# Changing a minibinder against an FCD domain-containing protein

The target is an FCD domain-containing protein from Hyphomicrobiales.

Target sequence: MQLRHLREAERHVAEGERHIADQEERIAVMDRAGHETQLALELLATYQTALASHIAHRDLIIYEISRRS

Starting binder sequence: EEEEEEEEEEIEELIKKENKEVAKAAKALRKAAKLIDSTTSPNINEKRSEIIKALKELFKALSKVTDEEGKEKILRLVSRLLIKLNNKIFKKL

A model of the two together, with the target as the first chain:
Amino acid sequence: MQLRHLREAERHVAEGERHIADQEERIAVMDRAGHETQLALELLATYQTALASHIAHRDLIIYEISRRS
Amino acid sequence: EEEEEEEEEEIEELIKKENKEVAKAAKALRKAAKLIDSTTSPNINEKRSEIIKALKELFKALSKVTDEEGKEKILRLVSRLLIKLNNKIFKKL
């Protein structure tokens, strides 16, 4: 069902946005405390890549729905 | 527990898909997951270079995937894996 898939894709975008915000906060805390942040920065880049893919997937579903109307 | 078994089964199904790009990315995901799952919180920083390398290889393979549904399924599993990794990093903080 296209609408069920759209809602799932939107949830994944929202989750991706939340993961990025949480990771940015974690990195800021670690940096102020003097901890090494390299792994946390790589995870941030990973979350950003995942978010971009979630957005592309959502947009594809939206395009397919609009084409059928 | 039940979610972990479902994730392993989902990874194995993705590895067996006809699309070679999806299967290759799923194999890289399995390798990264085994490394992270086997690394305890006290050792996570010691293993960071191996973990970073495994994640970079995963995303290199994933960048070649053109099947959007397969890519999305792998990325959802990756997000869960990264949550596990973050939990291990921050349990000591």

All structures and outcomes described here are computed from models of the interface, not measured.

## Mutant 1: L93Q

Changing the binder's C-terminal residue, L93Q, leaves predicted affinity about the same. The leucine rests against target M30 and H35. Glutamine is similar in size but polar, and the model cannot place this mutant reliably, so its contacts are unknown. The starting sequence remains the working design.

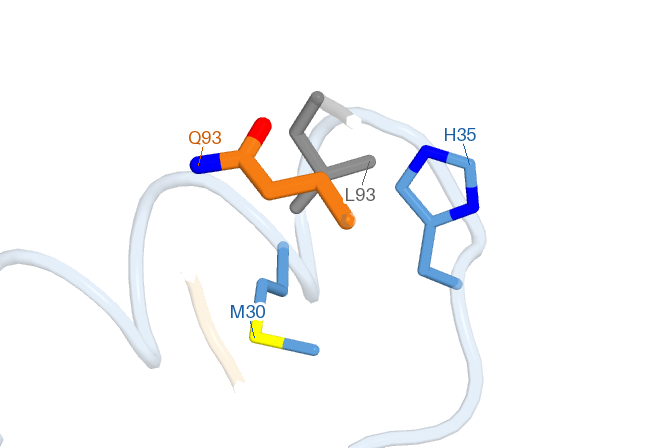
L93Q near target M30 and H35, with the old side chain in gray, the new one in orange and target residues in blue. Only one of the repeated predictions is pictured each time, with dashes for its possible hydrogen bonds; the description keeps to bonds found in a majority of the models.

## Mutant 2: R76S and L85M

Together, R76S and L85M in binder helix 4 make little difference to predicted binding. R76 only grazes target H12, while L85 sits against target L39 and L43. Serine may give up little, and methionine preserves hydrophobic character, but the mutant's pose is too uncertain to confirm either idea. Neither change is kept.

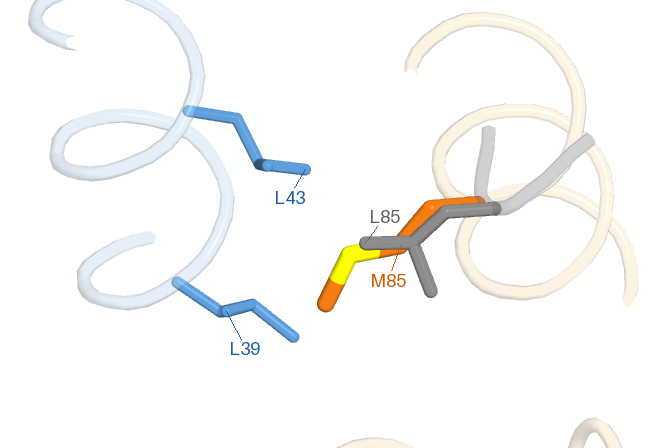
L85M beside target L39 and L43.

## Mutant 3: L55Y, E72D and L85M

The calculation is indifferent to the combination of L55Y, E72D and L85M. L55, in binder helix 3, hardly reaches target L43. E72, in helix 4, hydrogen-bonds to target H12 and lies against H57, and aspartate offers the same charge on a shorter arm. No dependable pose emerges, and the working design stays as it is.

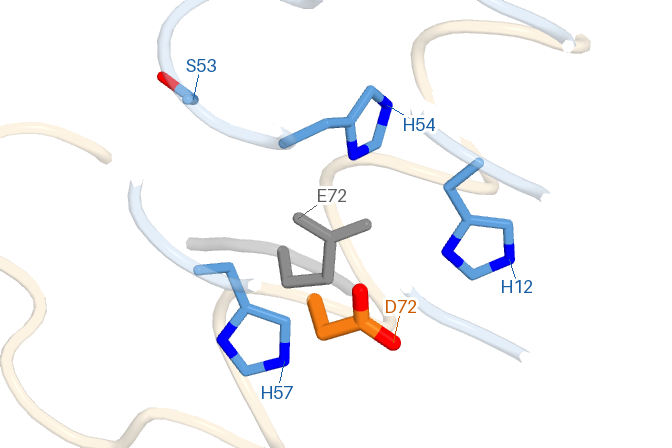
E72D with target H12, S53, H54 and H57.

## Mutant 4: L55G, K56P and L85K

With L55G, K56P and L85K, predicted affinity decreases, and the mutant is dropped. Binder L55 and K56 only brush target L43 and E42, respectively, but glycine and proline side by side could destabilize helix 3. Lysine at 85 also puts a charge where leucine met target L39 and L43. Any of these could be responsible, and the uncertain pose cannot distinguish them.

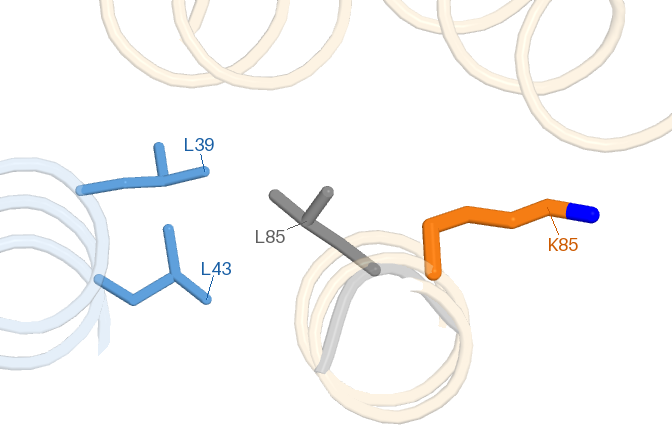
L85K, laid onto the earlier design's pose, with target L39 and L43.

## Mutant 5: F90Y

F90Y, near the end of binder helix 4, is neither favored nor disfavored by the calculation. Phenylalanine packs against target R26 and M30. Tyrosine keeps the R26 contact and gains a hydrogen bond to target Q23, but the M30 contact disappears, as does binder N86's own bond to Q23. The gains and losses seem to cancel, and F90 stays.

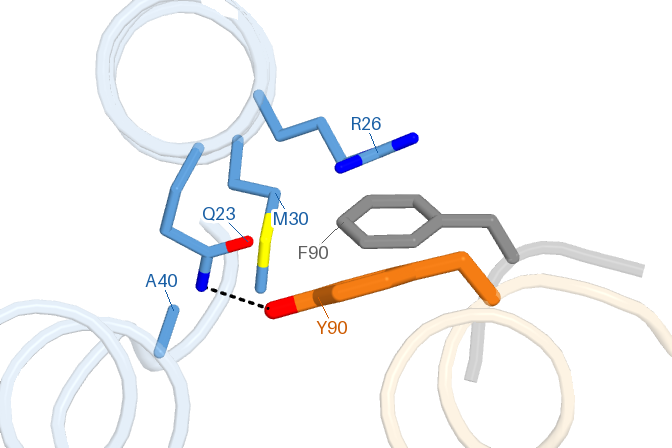
F90Y among target Q23, R26, M30 and A40.

## Mutant 6: E72N

Predicted affinity holds steady with E72N, which is not adopted. Asparagine removes the charge of the glutamate that bonded to target H12 and touched H57, and its own contacts cannot be assigned with confidence. Taken with mutant 3, this suggests that neither glutamate's length nor its charge is essential here.

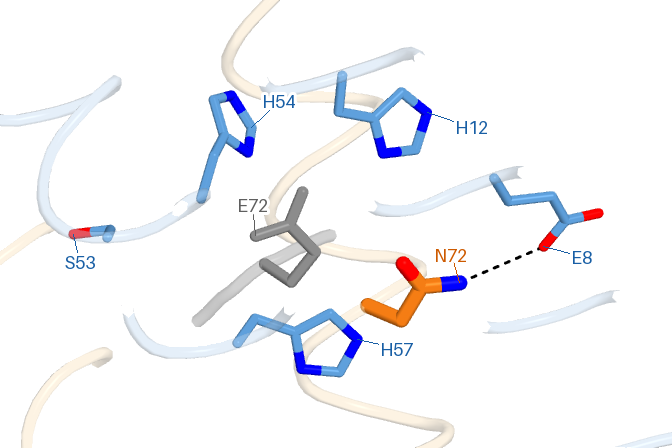
E72N with target E8, H12, S53, H54 and H57.

## Mutant 7: L55Y

On its own, L55Y gives about as good a predicted binder as the working design. The leucine makes only marginal contact with target L43, and the model does not settle on a pose for the tyrosine mutant. As in mutant 3, a larger ring brings no evident benefit, so L55 remains.

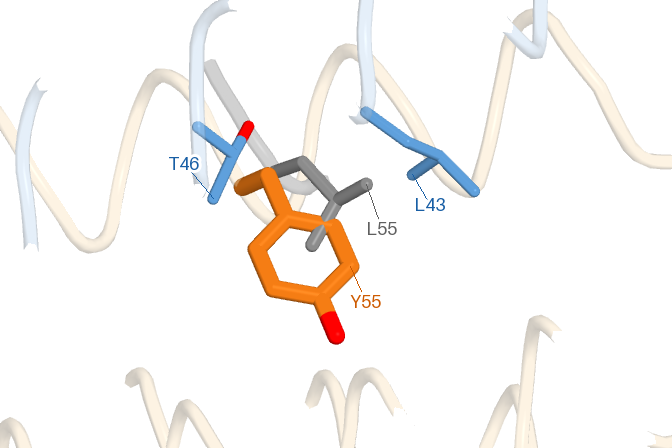
L55Y near target L43 and T46.

## Mutant 8: I83N

I83N, in binder helix 4, is predicted to boost binding. Isoleucine lay against target H19, whereas asparagine only skims target R26 and Y47, and binder L75 loses its contact with target S53. These contacts do not explain the gain, though a polar side chain may be more comfortable among such polar neighbors. I83N enters the working design.

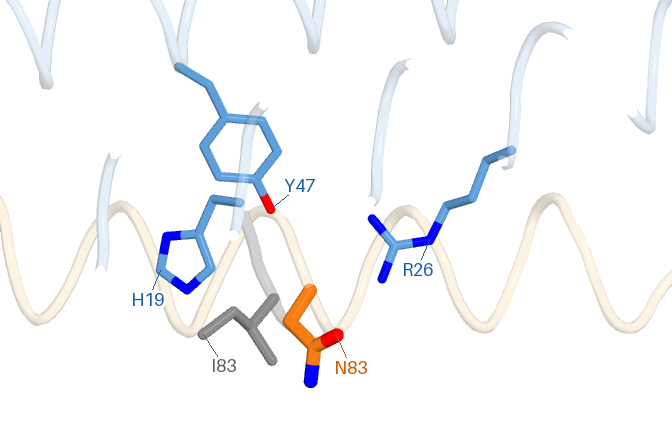
I83N with target H19, R26 and Y47.

## Mutant 9: K31V, N45L and E68I

Predicted affinity increases greatly with K31V, N45L and E68I. Binder positions 31 (helix 2) and 45 (helix 3) have no consistent target contact before or after. In helix 4, E68 touched only target H57, while I68 nestles among H5, H57, L60, I61 and E64. A hydrophobic side chain plausibly suits the leucine and isoleucine there, and it removes a negative charge near E64.

The pose also shifts. Binder R48 leaves target Q38 and forms a salt bridge with E42, binder F59 moves from target T46 to A50, and binder I52 loses target L39. E68I offers the most visible explanation, but its share is not isolated, and all three changes are carried forward.

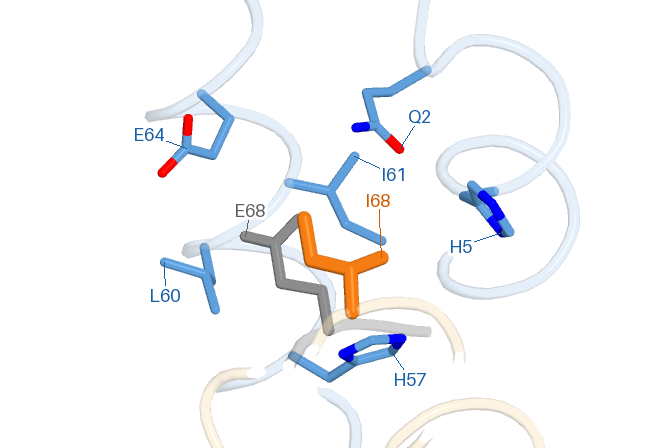
E68I, with the old binder laid onto the new pose, among target Q2, H5, H57, L60, I61 and E64.

## Mutant 10: L75V

L75V, in binder helix 4, is predicted to diminish binding sharply. Leucine now spans target S53, H54 and H57, but the shorter valine reaches only H12 and H54. Elsewhere, binder R48 loses its salt bridge to target E42 and binder L82 loses target T46, while binder I52 and F59 regain their earlier partners. Valine may be too short to hold the new arrangement, so L75 stays.

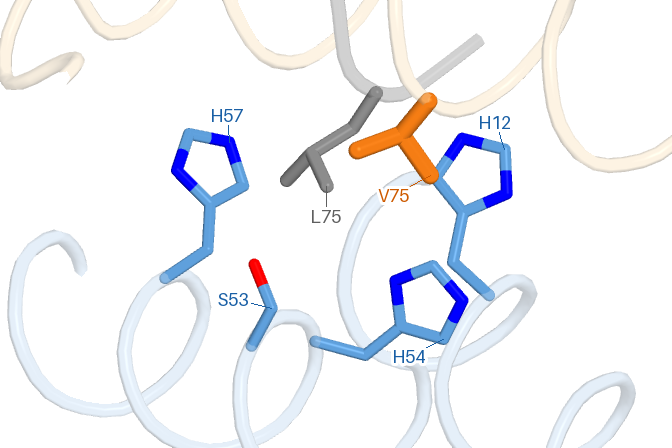
L75V with target H12, S53, H54 and H57.

## Mutant 11: T66L and L75K

Pairing T66L with L75K makes a far poorer predicted binder, which is discarded. T66, in the binder loop before helix 4, has only a glancing contact with target L60. Lysine at 75 would bring a flexible, charged chain to target S53, H54 and H57, where it may fit badly. With no trustworthy pose and two changes at once, the cause stays open.

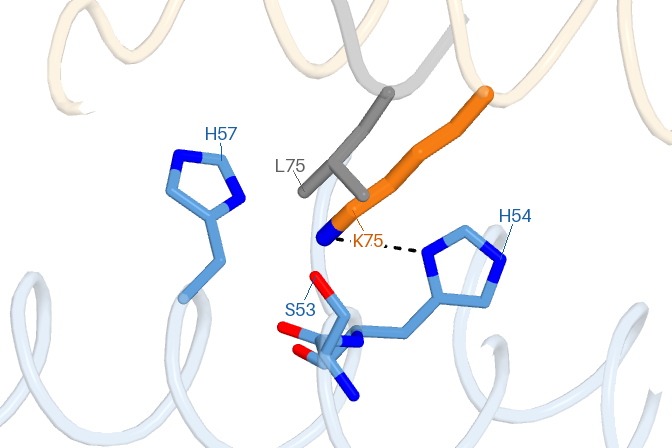
L75K beside target S53, H54 and H57.

## Mutant 12: K34T

K34T has no appreciable effect on predicted affinity. Neither lysine nor threonine at this position in binder helix 2 makes a lasting contact with the target, which probably explains why the lost charge matters so little. The change is not retained.

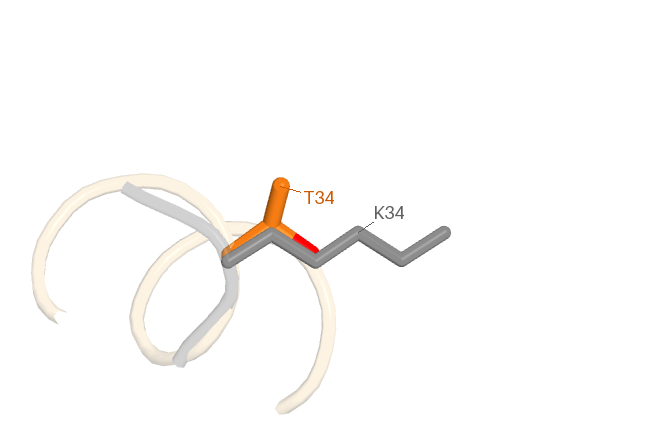
K34T, with no target residue close enough to be drawn.

## Mutant 13: L93Y

The calculation disfavors L93Y. The binder's terminal leucine touches target M30, while tyrosine finds no stable partner. Since glutamine was tolerated here in the starting design, losing leucine may not be the whole explanation, and the bulky ring may simply fit poorly. The working design keeps L93.

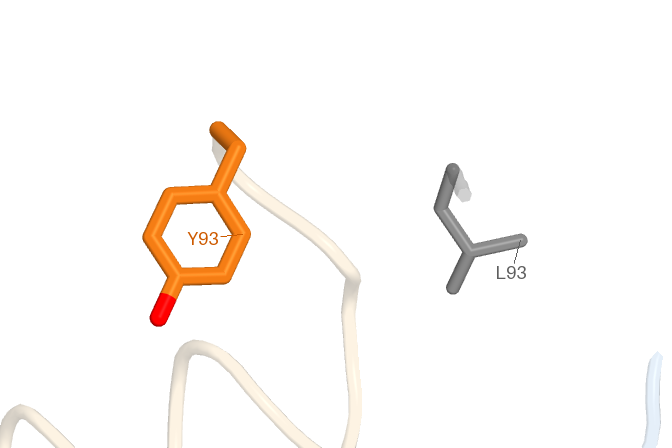
L93Y, with the old binder laid onto the new pose and no target residue close enough to be drawn.

## Mutant 14: I52N

With I52N in binder helix 3, predicted affinity increases. Since the pose shifted, isoleucine has been only loosely in touch with target E42 and T46. Asparagine hydrogen-bonds to E42, and binder I68 picks up a contact with target M1. The likely lesson is that a hydrogen-bond donor serves a nearby carboxylate better than an underused hydrophobic group does. I52N joins the working design.

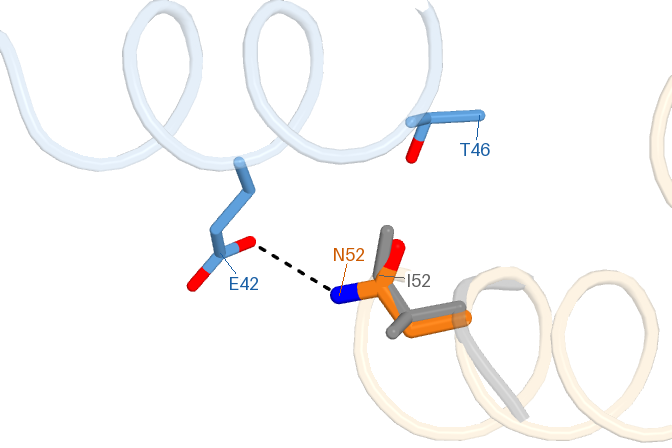
I52N next to target E42 and T46.

## Mutant 15: F90V

F90V yields a poorer predicted binder and is set aside. The phenylalanine now covers target Q23, R26, M30, A40 and L43, of which valine retains only R26. Binder L93 gains contact with target M30, while binder I68 loses target M1. Given that tyrosine was tolerated earlier, this broad patch appears to need a large side chain such as an aromatic ring.

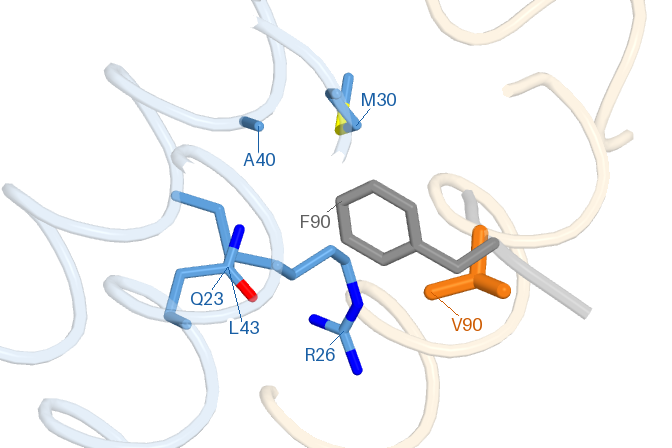
F90V among target Q23, R26, M30, A40 and L43.

## Mutant 16: A23K

Predicted binding is essentially unchanged by A23K, and alanine stays. This position in binder helix 2 has no persistent target contact with either side chain. Far from the change, binder I68 trades target M1 for E64, with no apparent consequence.

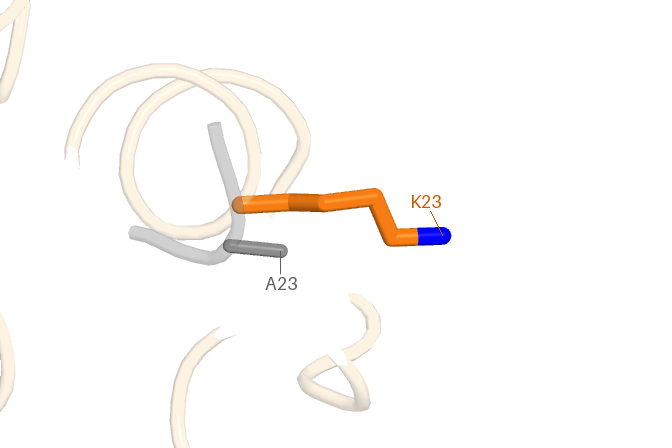
A23K, with no target residue near enough to be drawn.

## Mutant 17: L75H and N86E

L75H and N86E, both in binder helix 4, are together favored by the calculation. Histidine preserves leucine's packing against target S53, H54 and H57 and adds hydrogen bonds to S53 and H54. N86 hydrogen-bonded to target R26, whereas E86 forms a salt bridge with it and hydrogen-bonds to target Q23 and Y47, still touching L43.

Binder T66 also settles against target L60, while binder S79 loses a hydrogen bond to target H54 and binder F90 loses target Q23. Both new side chains seem to add polar partners without sacrificing their packing, so neither can take sole credit. Both pass into the working design.

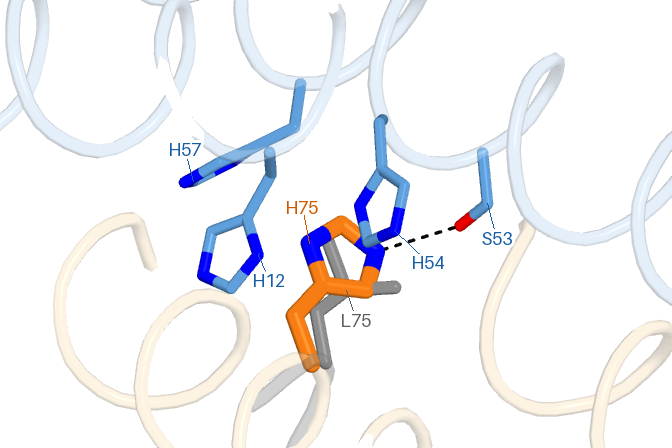
L75H with target H12, S53, H54 and H57.

## Mutant 18: L82Y

Predicted affinity decreases steeply with L82Y, in binder helix 4. Leucine sits against target T46 and Y47. Tyrosine keeps those contacts, extends to L43 and A50, and hydrogen-bonds to the backbone of T46.

However, binder E86 loses its salt bridge to target R26 and its hydrogen bond to Q23, and binder F90 loses target M30. New packing by binder F59 on target S53 and binder E86 on target Y47 evidently does not compensate. The larger ring probably disturbs the neighboring interactions, and L82 is retained.

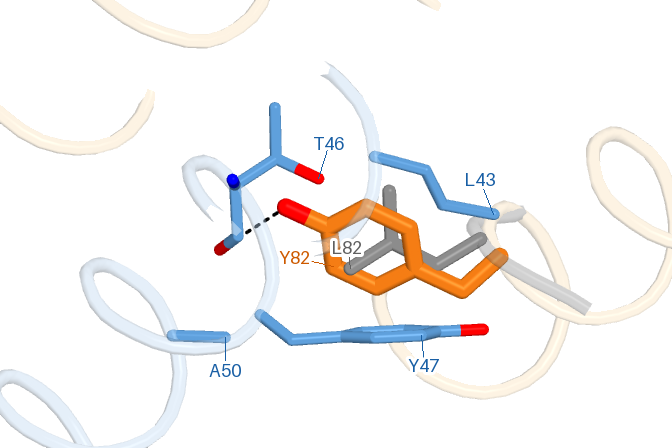
L82Y with target L43, T46, Y47 and A50.

## Mutant 19: S38G and S79D

S38G and S79D leave predicted affinity roughly level, and neither is kept. Binder position 38, in helix 2, has no regular target contact either way. S79, in helix 4, lightly touches target H12, E15 and H54. Aspartate hydrogen-bonds to H54 but brings its negative charge close to E15, so attraction and repulsion may offset each other.

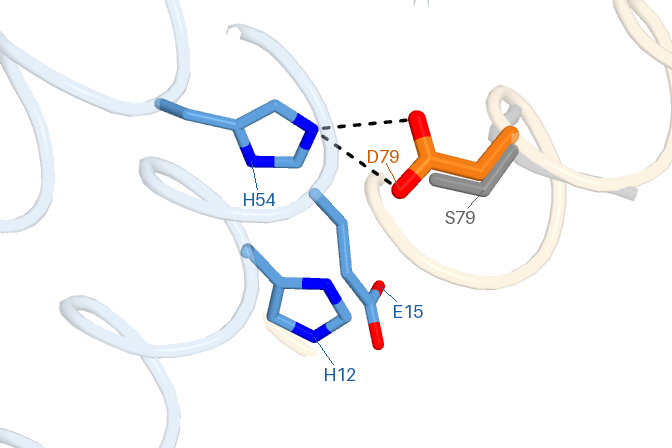
S79D near target H12, E15 and H54.

## The resulting design

The best design overall is mutant 17, which carries K31V, N45L, I52N, E68I, L75H, I83N and N86E. It is a far better predicted binder than the starting sequence, and its interface is modelled with confidence.

Final binder sequence: EEEEEEEEEEIEELIKKENKEVAKAAKALRVAAKLIDSTTSPNILEKRSEINKALKELFKALSKVTDIEGKEKIHRLVSRLLNKLENKIFKKL

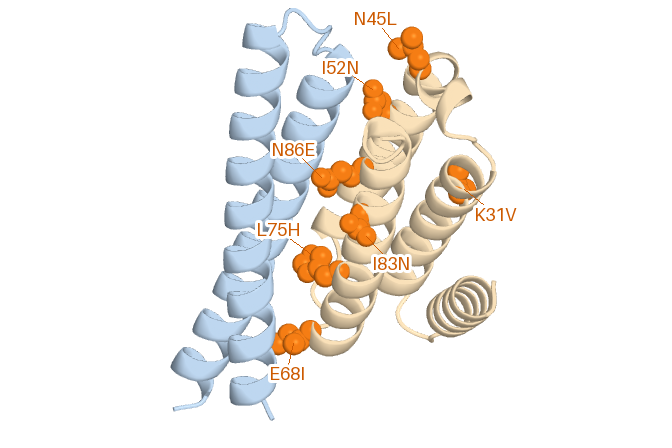
The whole final complex, with the target in pale blue, the binder in pale orange and side chains that differ from the start as orange spheres.

## What this target wants from a binder

The predictions favor an interface built on binder helices 3 and 4. At one end of helix 4, they favor a hydrophobic residue such as I68 against target H5, H57 and I61, with binder T66 on target L60. Position 75 appears to need enough reach to cover target S53, H54 and H57, as leucine does and as histidine does with added hydrogen bonds. Further along, the preferred set is leucine at 82 against target T46 and Y47, asparagine at 83, glutamate at 86 facing target Q23, R26 and Y47, and an aromatic ring at 90 over target R26, M30, A40 and L43. The support for I68, H75 and E86 comes from combined changes.

On helix 3, the predictions favor polar partners for target E42, supplied by binder R48 and N52, with binder F59 packed against target T49 and A50. In the final model, target L39 is covered by binder I44, L45, R48 and I89.

The calculations disfavor valine at 75 or 90 and tyrosine at 82 or 93. They also give reason for caution with lysine at 75 or 85 and with glycine and proline within helix 3, although these appear only alongside other changes. An added hydrogen bond brings no predicted gain where it displaces existing interactions or comes with a like charge nearby, so each new contact should be weighed against what its neighbors lose.